# Nanobody design against a pyridoxamine 5'-phosphate oxidase domain protein

The target is a pyridoxamine 5'-phosphate oxidase N-terminal domain-containing protein from Bacteroidia.

Target sequence: MATEGGGQPHASLIAITPVSEFRQIFFATYRNTRKFTNLINNGRVAVLIQGEDTELSHEPSGYALTAYGNAQEVGKTDYEEILKAHVHRNPDLANSLQSADLAVFLIKIETYQMVRGFDDVTWWPMGDSGL

Starting nanobody, numbered sequentially along the chain: QVQLQESGGGLVEAGGSLRLSCLGSGLISDFFRVGWFRQAPGKEREFVASIFSDDGSTNYADSVKGRFTISRDNAKNTVYLQMSSLKPEDTAVYYCAGLSLFRPAVWGQGTQVTVSS

Modelled complex:
Amino acid sequence: MATEGGGQPHASLIAITPVSEFRQIFFATYRNTRKFTNLINNGRVAVLIQGEDTELSHEPSGYALTAYGNAQEVGKTDYEEILKAHVHRNPDLANSLQSADLAVFLIKIETYQMVRGFDDVTWWPMGDSGL
Amino acid sequence: QVQLQESGGGLVEAGGSLRLSCLGSGLISDFFRVGWFRQAPGKEREFVASIFSDDGSTNYADSVKGRFTISRDNAKNTVYLQMSSLKPEDTAVYYCAGLSLFRPAVWGQGTQVTVSS
Repeated sequence: MATEGGGQPHASLIAITPVSEFRQIFFATYRNTRKFTNLINNGRVAVLIQGEDTELSHEPSGYALTAYGNAQEVGKTDYEEILKAHVHRNPDLANSLQSADLAVFLIKIETYQMVRGFDDVTWWPMGDSGL
Repeated sequence: QVQLQESGGGLVEAGGSLRLSCLGSGLISDFFRVGWFRQAPGKEREFVASIFSDDGSTNYADSVKGRFTISRDNAKNTVYLQMSSLKPEDTAVYYCAGLSLFRPAVWGQGTQVTVSS
């Protein structure tokens, strides 16, 4: 996930849980991190998701999905079921579930950029405007 | 996995209508989102319309809003693009595409739409 603070980009690994057929992304982070400080000042984010297509050849082709959107902190009690599913997939968060140090966020996705190889790029908007 | 096949393209006069079809070899509802894209010669591929599998919500490019309608028939395993009030600038190869979570998009072969003035 890419965040920004004072004009400085910051990249970090995050575990994600898709929500509403991937219209939103749920994640958790600790308050004492650079990504948290960046997010409370500027919610604009990009999330890179990399995969491999192993069905097409002897060598897997590169595949990347970038989600662009706005992250907002949300209440743990308002998203308890999603938070439990997220912790089930990320068991190291289990001891922090009730901690005030653990913040949870939803990214409202505005568009996807799909890239295969170097130059096969497509855009999937969430609104009625095209790219 | 699931393959997509477009049909219904052809030559049509300006102001005319066409209906494109996107048929899946497997369940098209296994994609969380199905969309139509188009590419005119010498231009980049552009988004046209999409439909979500969960609630059937739709999105349109501004250039086609009010003229084109995307719909789904699960019984026929088909996504449709109803095109009306066609303009010469709608001339392109139209592609159907399906999104799955954490997998590459699946693309059809494309169908040519030509709008004469």

All structures and outcomes here are computed predictions, not measurements.

1. The first step pairs F32->L in CDR1 with L101->I in CDR3, and its predicted consequence for complex formation is no real difference. Both swaps keep hydrophobic side chains. Neither the start nor the variant is placed reliably on the target, so contacts cannot be compared, and the start is kept.

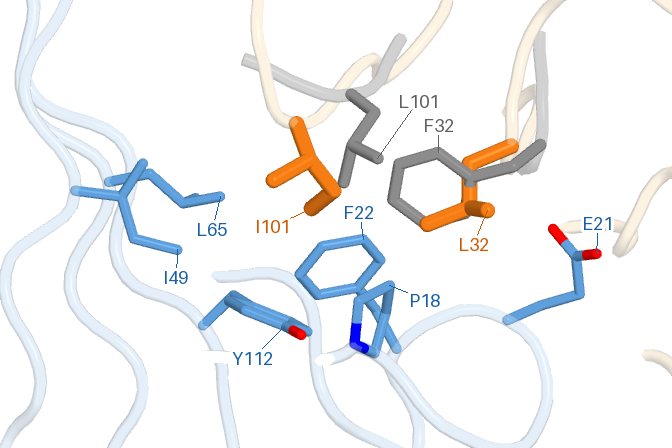
F32->L and L101->I, with old side chains gray, new ones orange and target residues, including F22, L65 and Y112, blue. Each close-up shows one of several predicted models, with close polar atoms joined by dashes; a bond that most other predictions lack is treated as absent in the text.

2. If we introduce R33->F in CDR1 and L99->P in CDR3, we see looser predicted binding. Proline restricts the backbone and might distort CDR3, but with no dependable model of either complex, neither swap can be singled out.

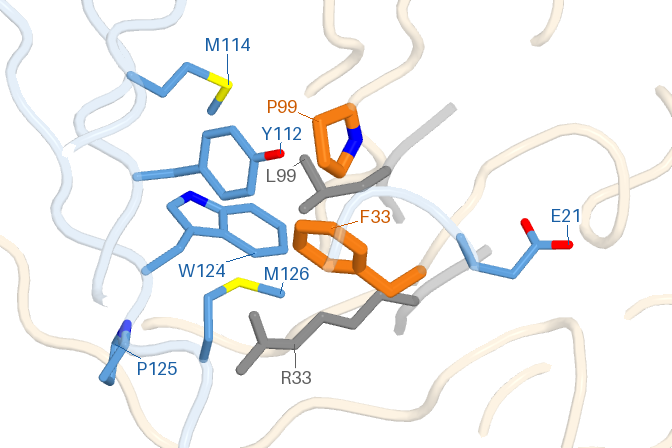
R33->F and L99->P, with target Y112, M114, W124 and M126.

3. D54->W and S57->Y, applied to CDR2, yield a looser binder in the prediction. Two small polar side chains become bulky aromatics, and the binding geometry remains too uncertain to explain the loss.

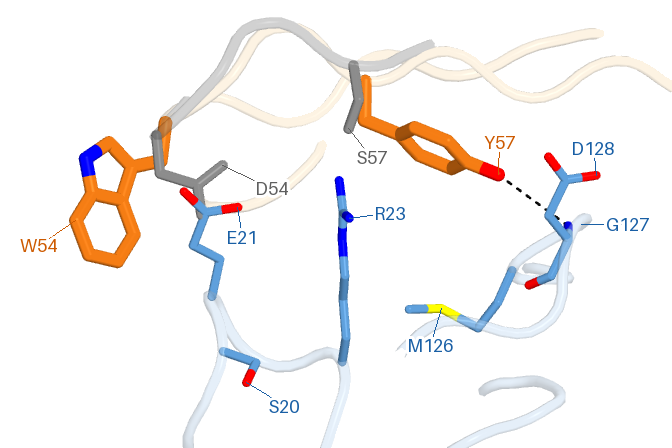
D54->W and S57->Y, with target E21, R23 and M126.

4. With R33->M in CDR1 and F52->L in CDR2, the binder is expected to bind more avidly, and this becomes the best design so far. A well-defined complex now emerges: binder M33 rests against target W124 and M126, and binder L52 against target R23 and M126. Flexible nonpolar side chains plausibly suit this patch better than a charged arginine and a rigid ring, though the credit belongs to the pair.

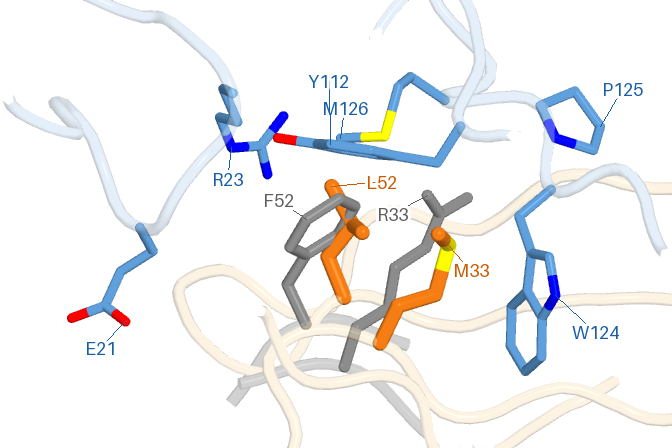
R33->M and F52->L, with target R23, W124 and M126.

5. The L52->W and S100->P swaps greatly reduce predicted affinity. Binder L52 lay against target R23 and M126, while S100 in CDR3 only grazed target L65 and M114. The variant has no reliable placement. Tryptophan may be too large, proline may bend CDR3 unfavorably, or both.

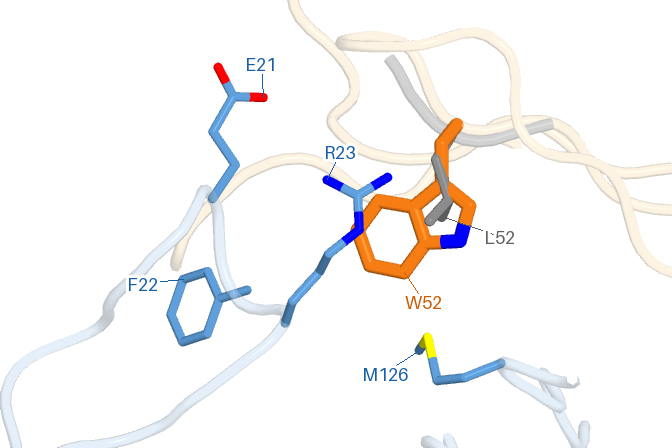
L52->W, with target E21, F22, R23 and M126.

6. For L52->N with A97->Y in CDR3, the predicted consequence is a large loss of binding, and the complex is no longer well defined. Polar asparagine may replace leucine poorly against target M126, and tyrosine may not fit where the small alanine met target W124.

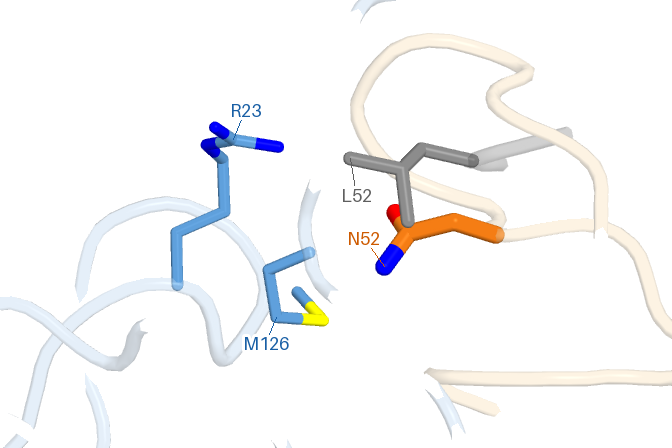
L52->N, with target R23 and M126.

7. If we introduce P104->N in CDR3, predicted binding holds about steady. Asparagine leans on target Y63 as proline did, although binder F102 loses its backbone hydrogen bond to that tyrosine. The proline ring seems dispensable, but the swap is not kept.

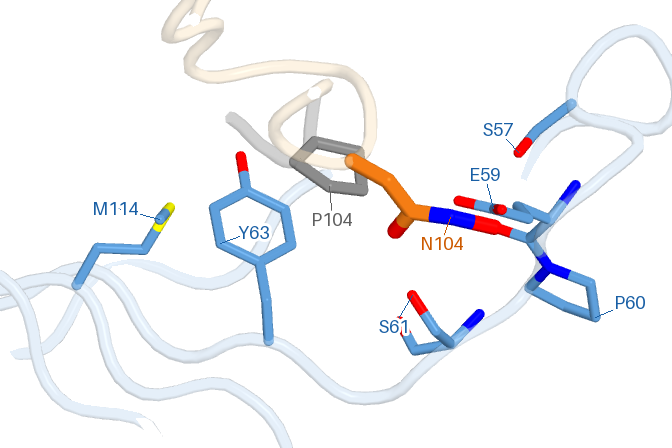
P104->N, with target S61, Y63 and M114.

8. G35->R in CDR1 and L99->F in CDR3 yield a far looser predicted binder, with no clear position on the target. Binder L99 nestled among target L65, Y112, M114 and W124, and binder G35 just brushed that tryptophan. Either larger replacement could crowd this hydrophobic area, and arginine also brings a charge.

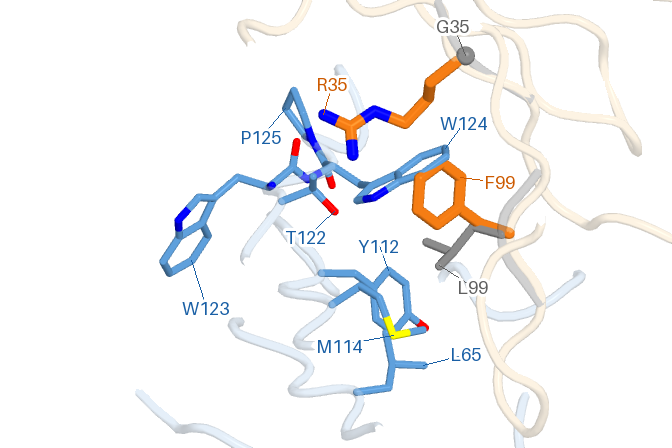
G35->R and L99->F overlaid on the earlier design's pose, with target L65, Y112, M114 and W124.

9. With L101->M and A105->L in CDR3, the binder is expected to bind much as before. Binder residue 101 keeps target F22 and L65 while trading P18 for Y112, and binder residue 105 keeps target M114 and adds W124. This rearranged hydrophobic contact brings no clear advantage, and neither swap is carried forward.

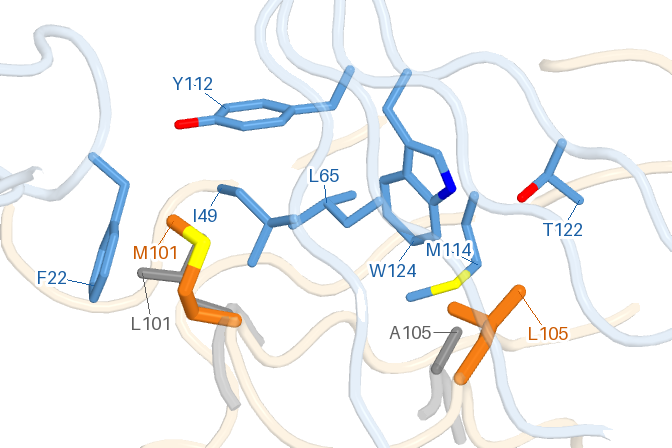
L101->M and A105->L, with target F22, L65, Y112, M114 and W124.

10. The D55->N and A97->F swaps sharply reduce predicted affinity and leave the docking uncertain. In CDR2, asparagine cannot keep the salt bridge from binder D55 to target R23. In CDR3, a ring again replaces the alanine beside target W124. The resemblance to step 6 suggests crowding there, though neither step isolates it.

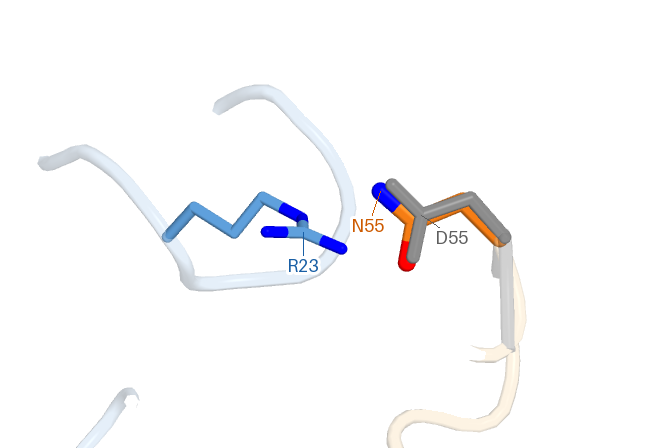
D55->N overlaid on the earlier design's pose, with target R23.

11. F102->Y in CDR3 makes little difference to predicted complex formation and is not kept. The ring's contact with target F22 disappears, while the backbone hydrogen bond to target Y63, which needs no particular side chain, survives.

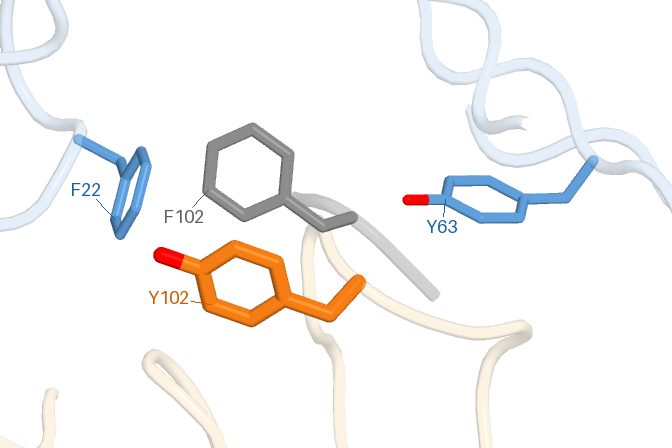
F102->Y, with target F22 and Y63.

12. If we introduce A105->D in CDR3, we see much tighter predicted binding, and this becomes the best design so far. Aspartate retains alanine's contact with target M114 and adds both a salt bridge and a backbone hydrogen bond to target R116. Leucine here brought no gain as part of step 9, so pairing with the arginine is a likelier cause than added size.

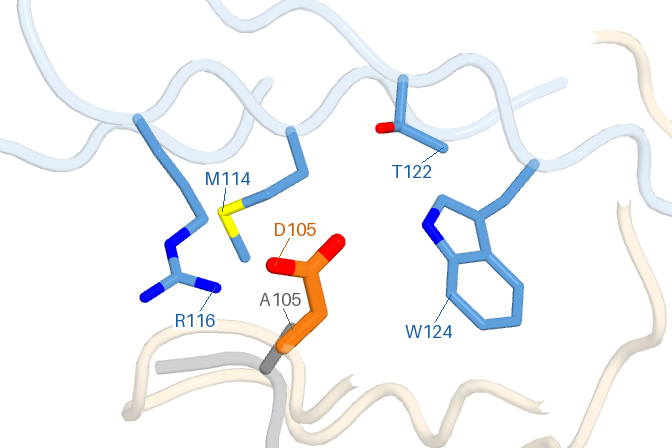
A105->D, with target M114, R116, T122 and W124.

13. L52->K and D105->T, applied to this design, yield a far looser predicted binder that cannot be placed with confidence. Threonine lacks the charge that paired with target R116, and lysine brings a positive charge where leucine touched target R23 and M126. Either could account for the drop.

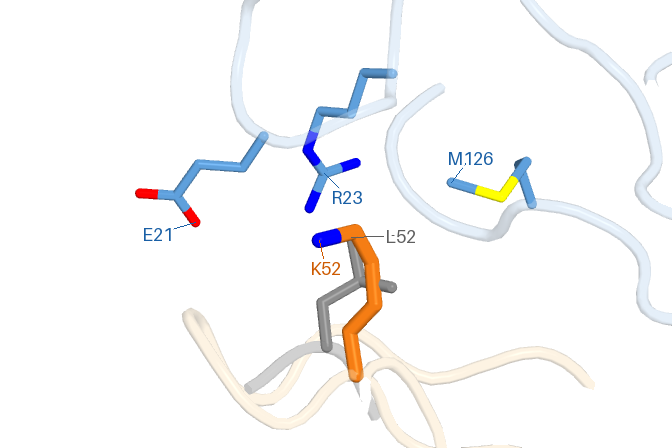
L52->K, with target E21, R23 and M126.

14. With F102->Y, now tried alongside binder D105, binding is expected to stay about the same. Either aromatic residue touches target G51 and keeps the backbone hydrogen bond to target Y63. Elsewhere, binder L101 gains contact with target I49 and binder F32 loses target M126. The hydroxyl appears to add little, and phenylalanine stays.

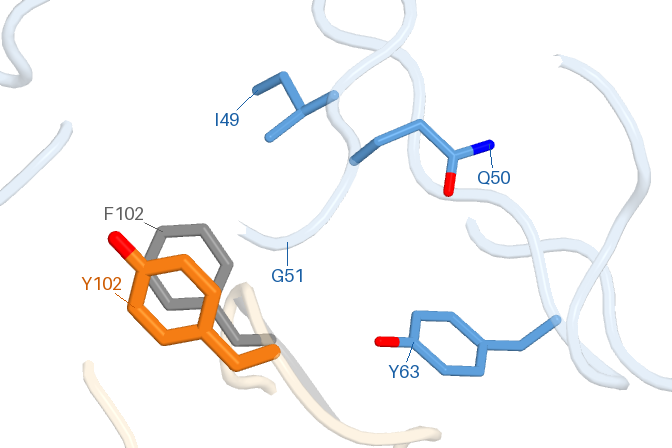
F102->Y, with target I49, Q50, G51 and Y63.

15. The S53->T and D55->L swaps in CDR2 enhance predicted affinity, and both are kept. Binder residue 53 makes no lasting target contact before or after. Binder residue 55 gives up its salt bridge to target R23 and instead lies against target E21, forming a backbone hydrogen bond with it. That glutamate also gains contact with binder L52 and hydrogen bonds from binder S57 and the G56 backbone. Binder D54 loses both its salt bridge to target R23 and a like-charge approach to E21, while binder F32 leaves target M126. Better accommodation of E21 may outweigh the lost contacts, but neither swap is tested alone.

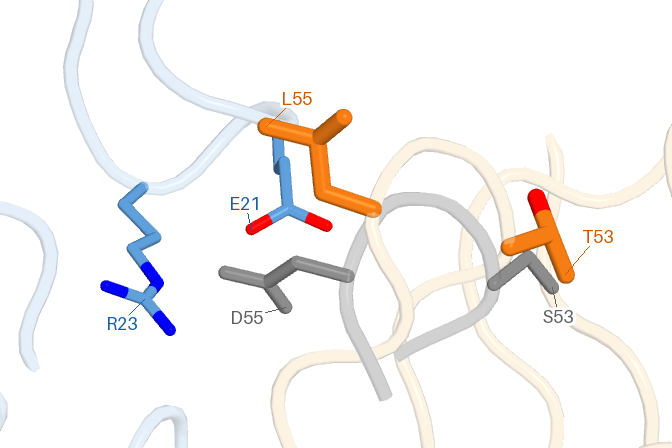
S53->T and D55->L, with target E21 and R23.

The overall best design carries R33->M, F52->L, S53->T, D55->L and A105->D. Its interface is confidently modelled, and it is predicted to bind far better than the start.

Final sequence: QVQLQESGGGLVEAGGSLRLSCLGSGLISDFFMVGWFRQAPGKEREFVASILTDLGSTNYADSVKGRFTISRDNAKNTVYLQMSSLKPEDTAVYYCAGLSLFRPDVWGQGTQVTVSS

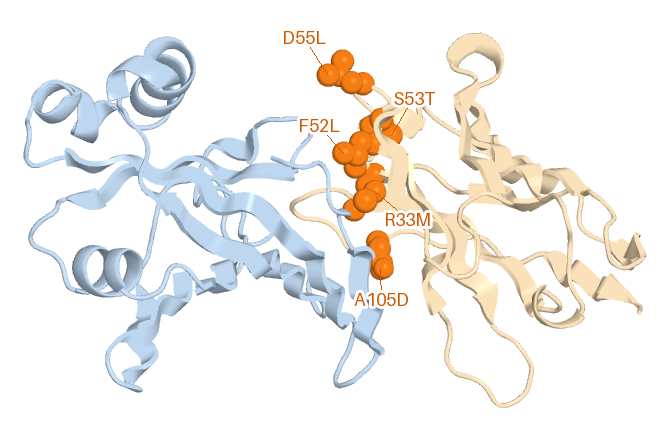
The final complex, with the target pale blue, the binder pale orange and side chains that differ from the start as orange spheres.

The predictions favor a hydrophobic center built from modest side chains: binder M33, L52, A97 and L99 together cover target L65, Y112, W124 and M126. Framework residues F37, F47 and W107, never varied, extend the contact over target T122, W124 and P125, and binder R45 pairs with target D120.

Around that center, they favor specific polar partners. The clearest is aspartate at binder position 105, facing target R116. CDR2 fares best with T53 and L55, in a loop that hydrogen-bonds to target E21. The CDR3 backbone bonds to target Y63, while binder positions 101, 102 and 104 tolerate the swaps tried.

The predictions disfavor designs with aromatics at binder position 97, tryptophan, asparagine or lysine at 52, proline or phenylalanine at 99, or threonine in place of D105. Each of these came with a second swap, so the individual cautions are inferences.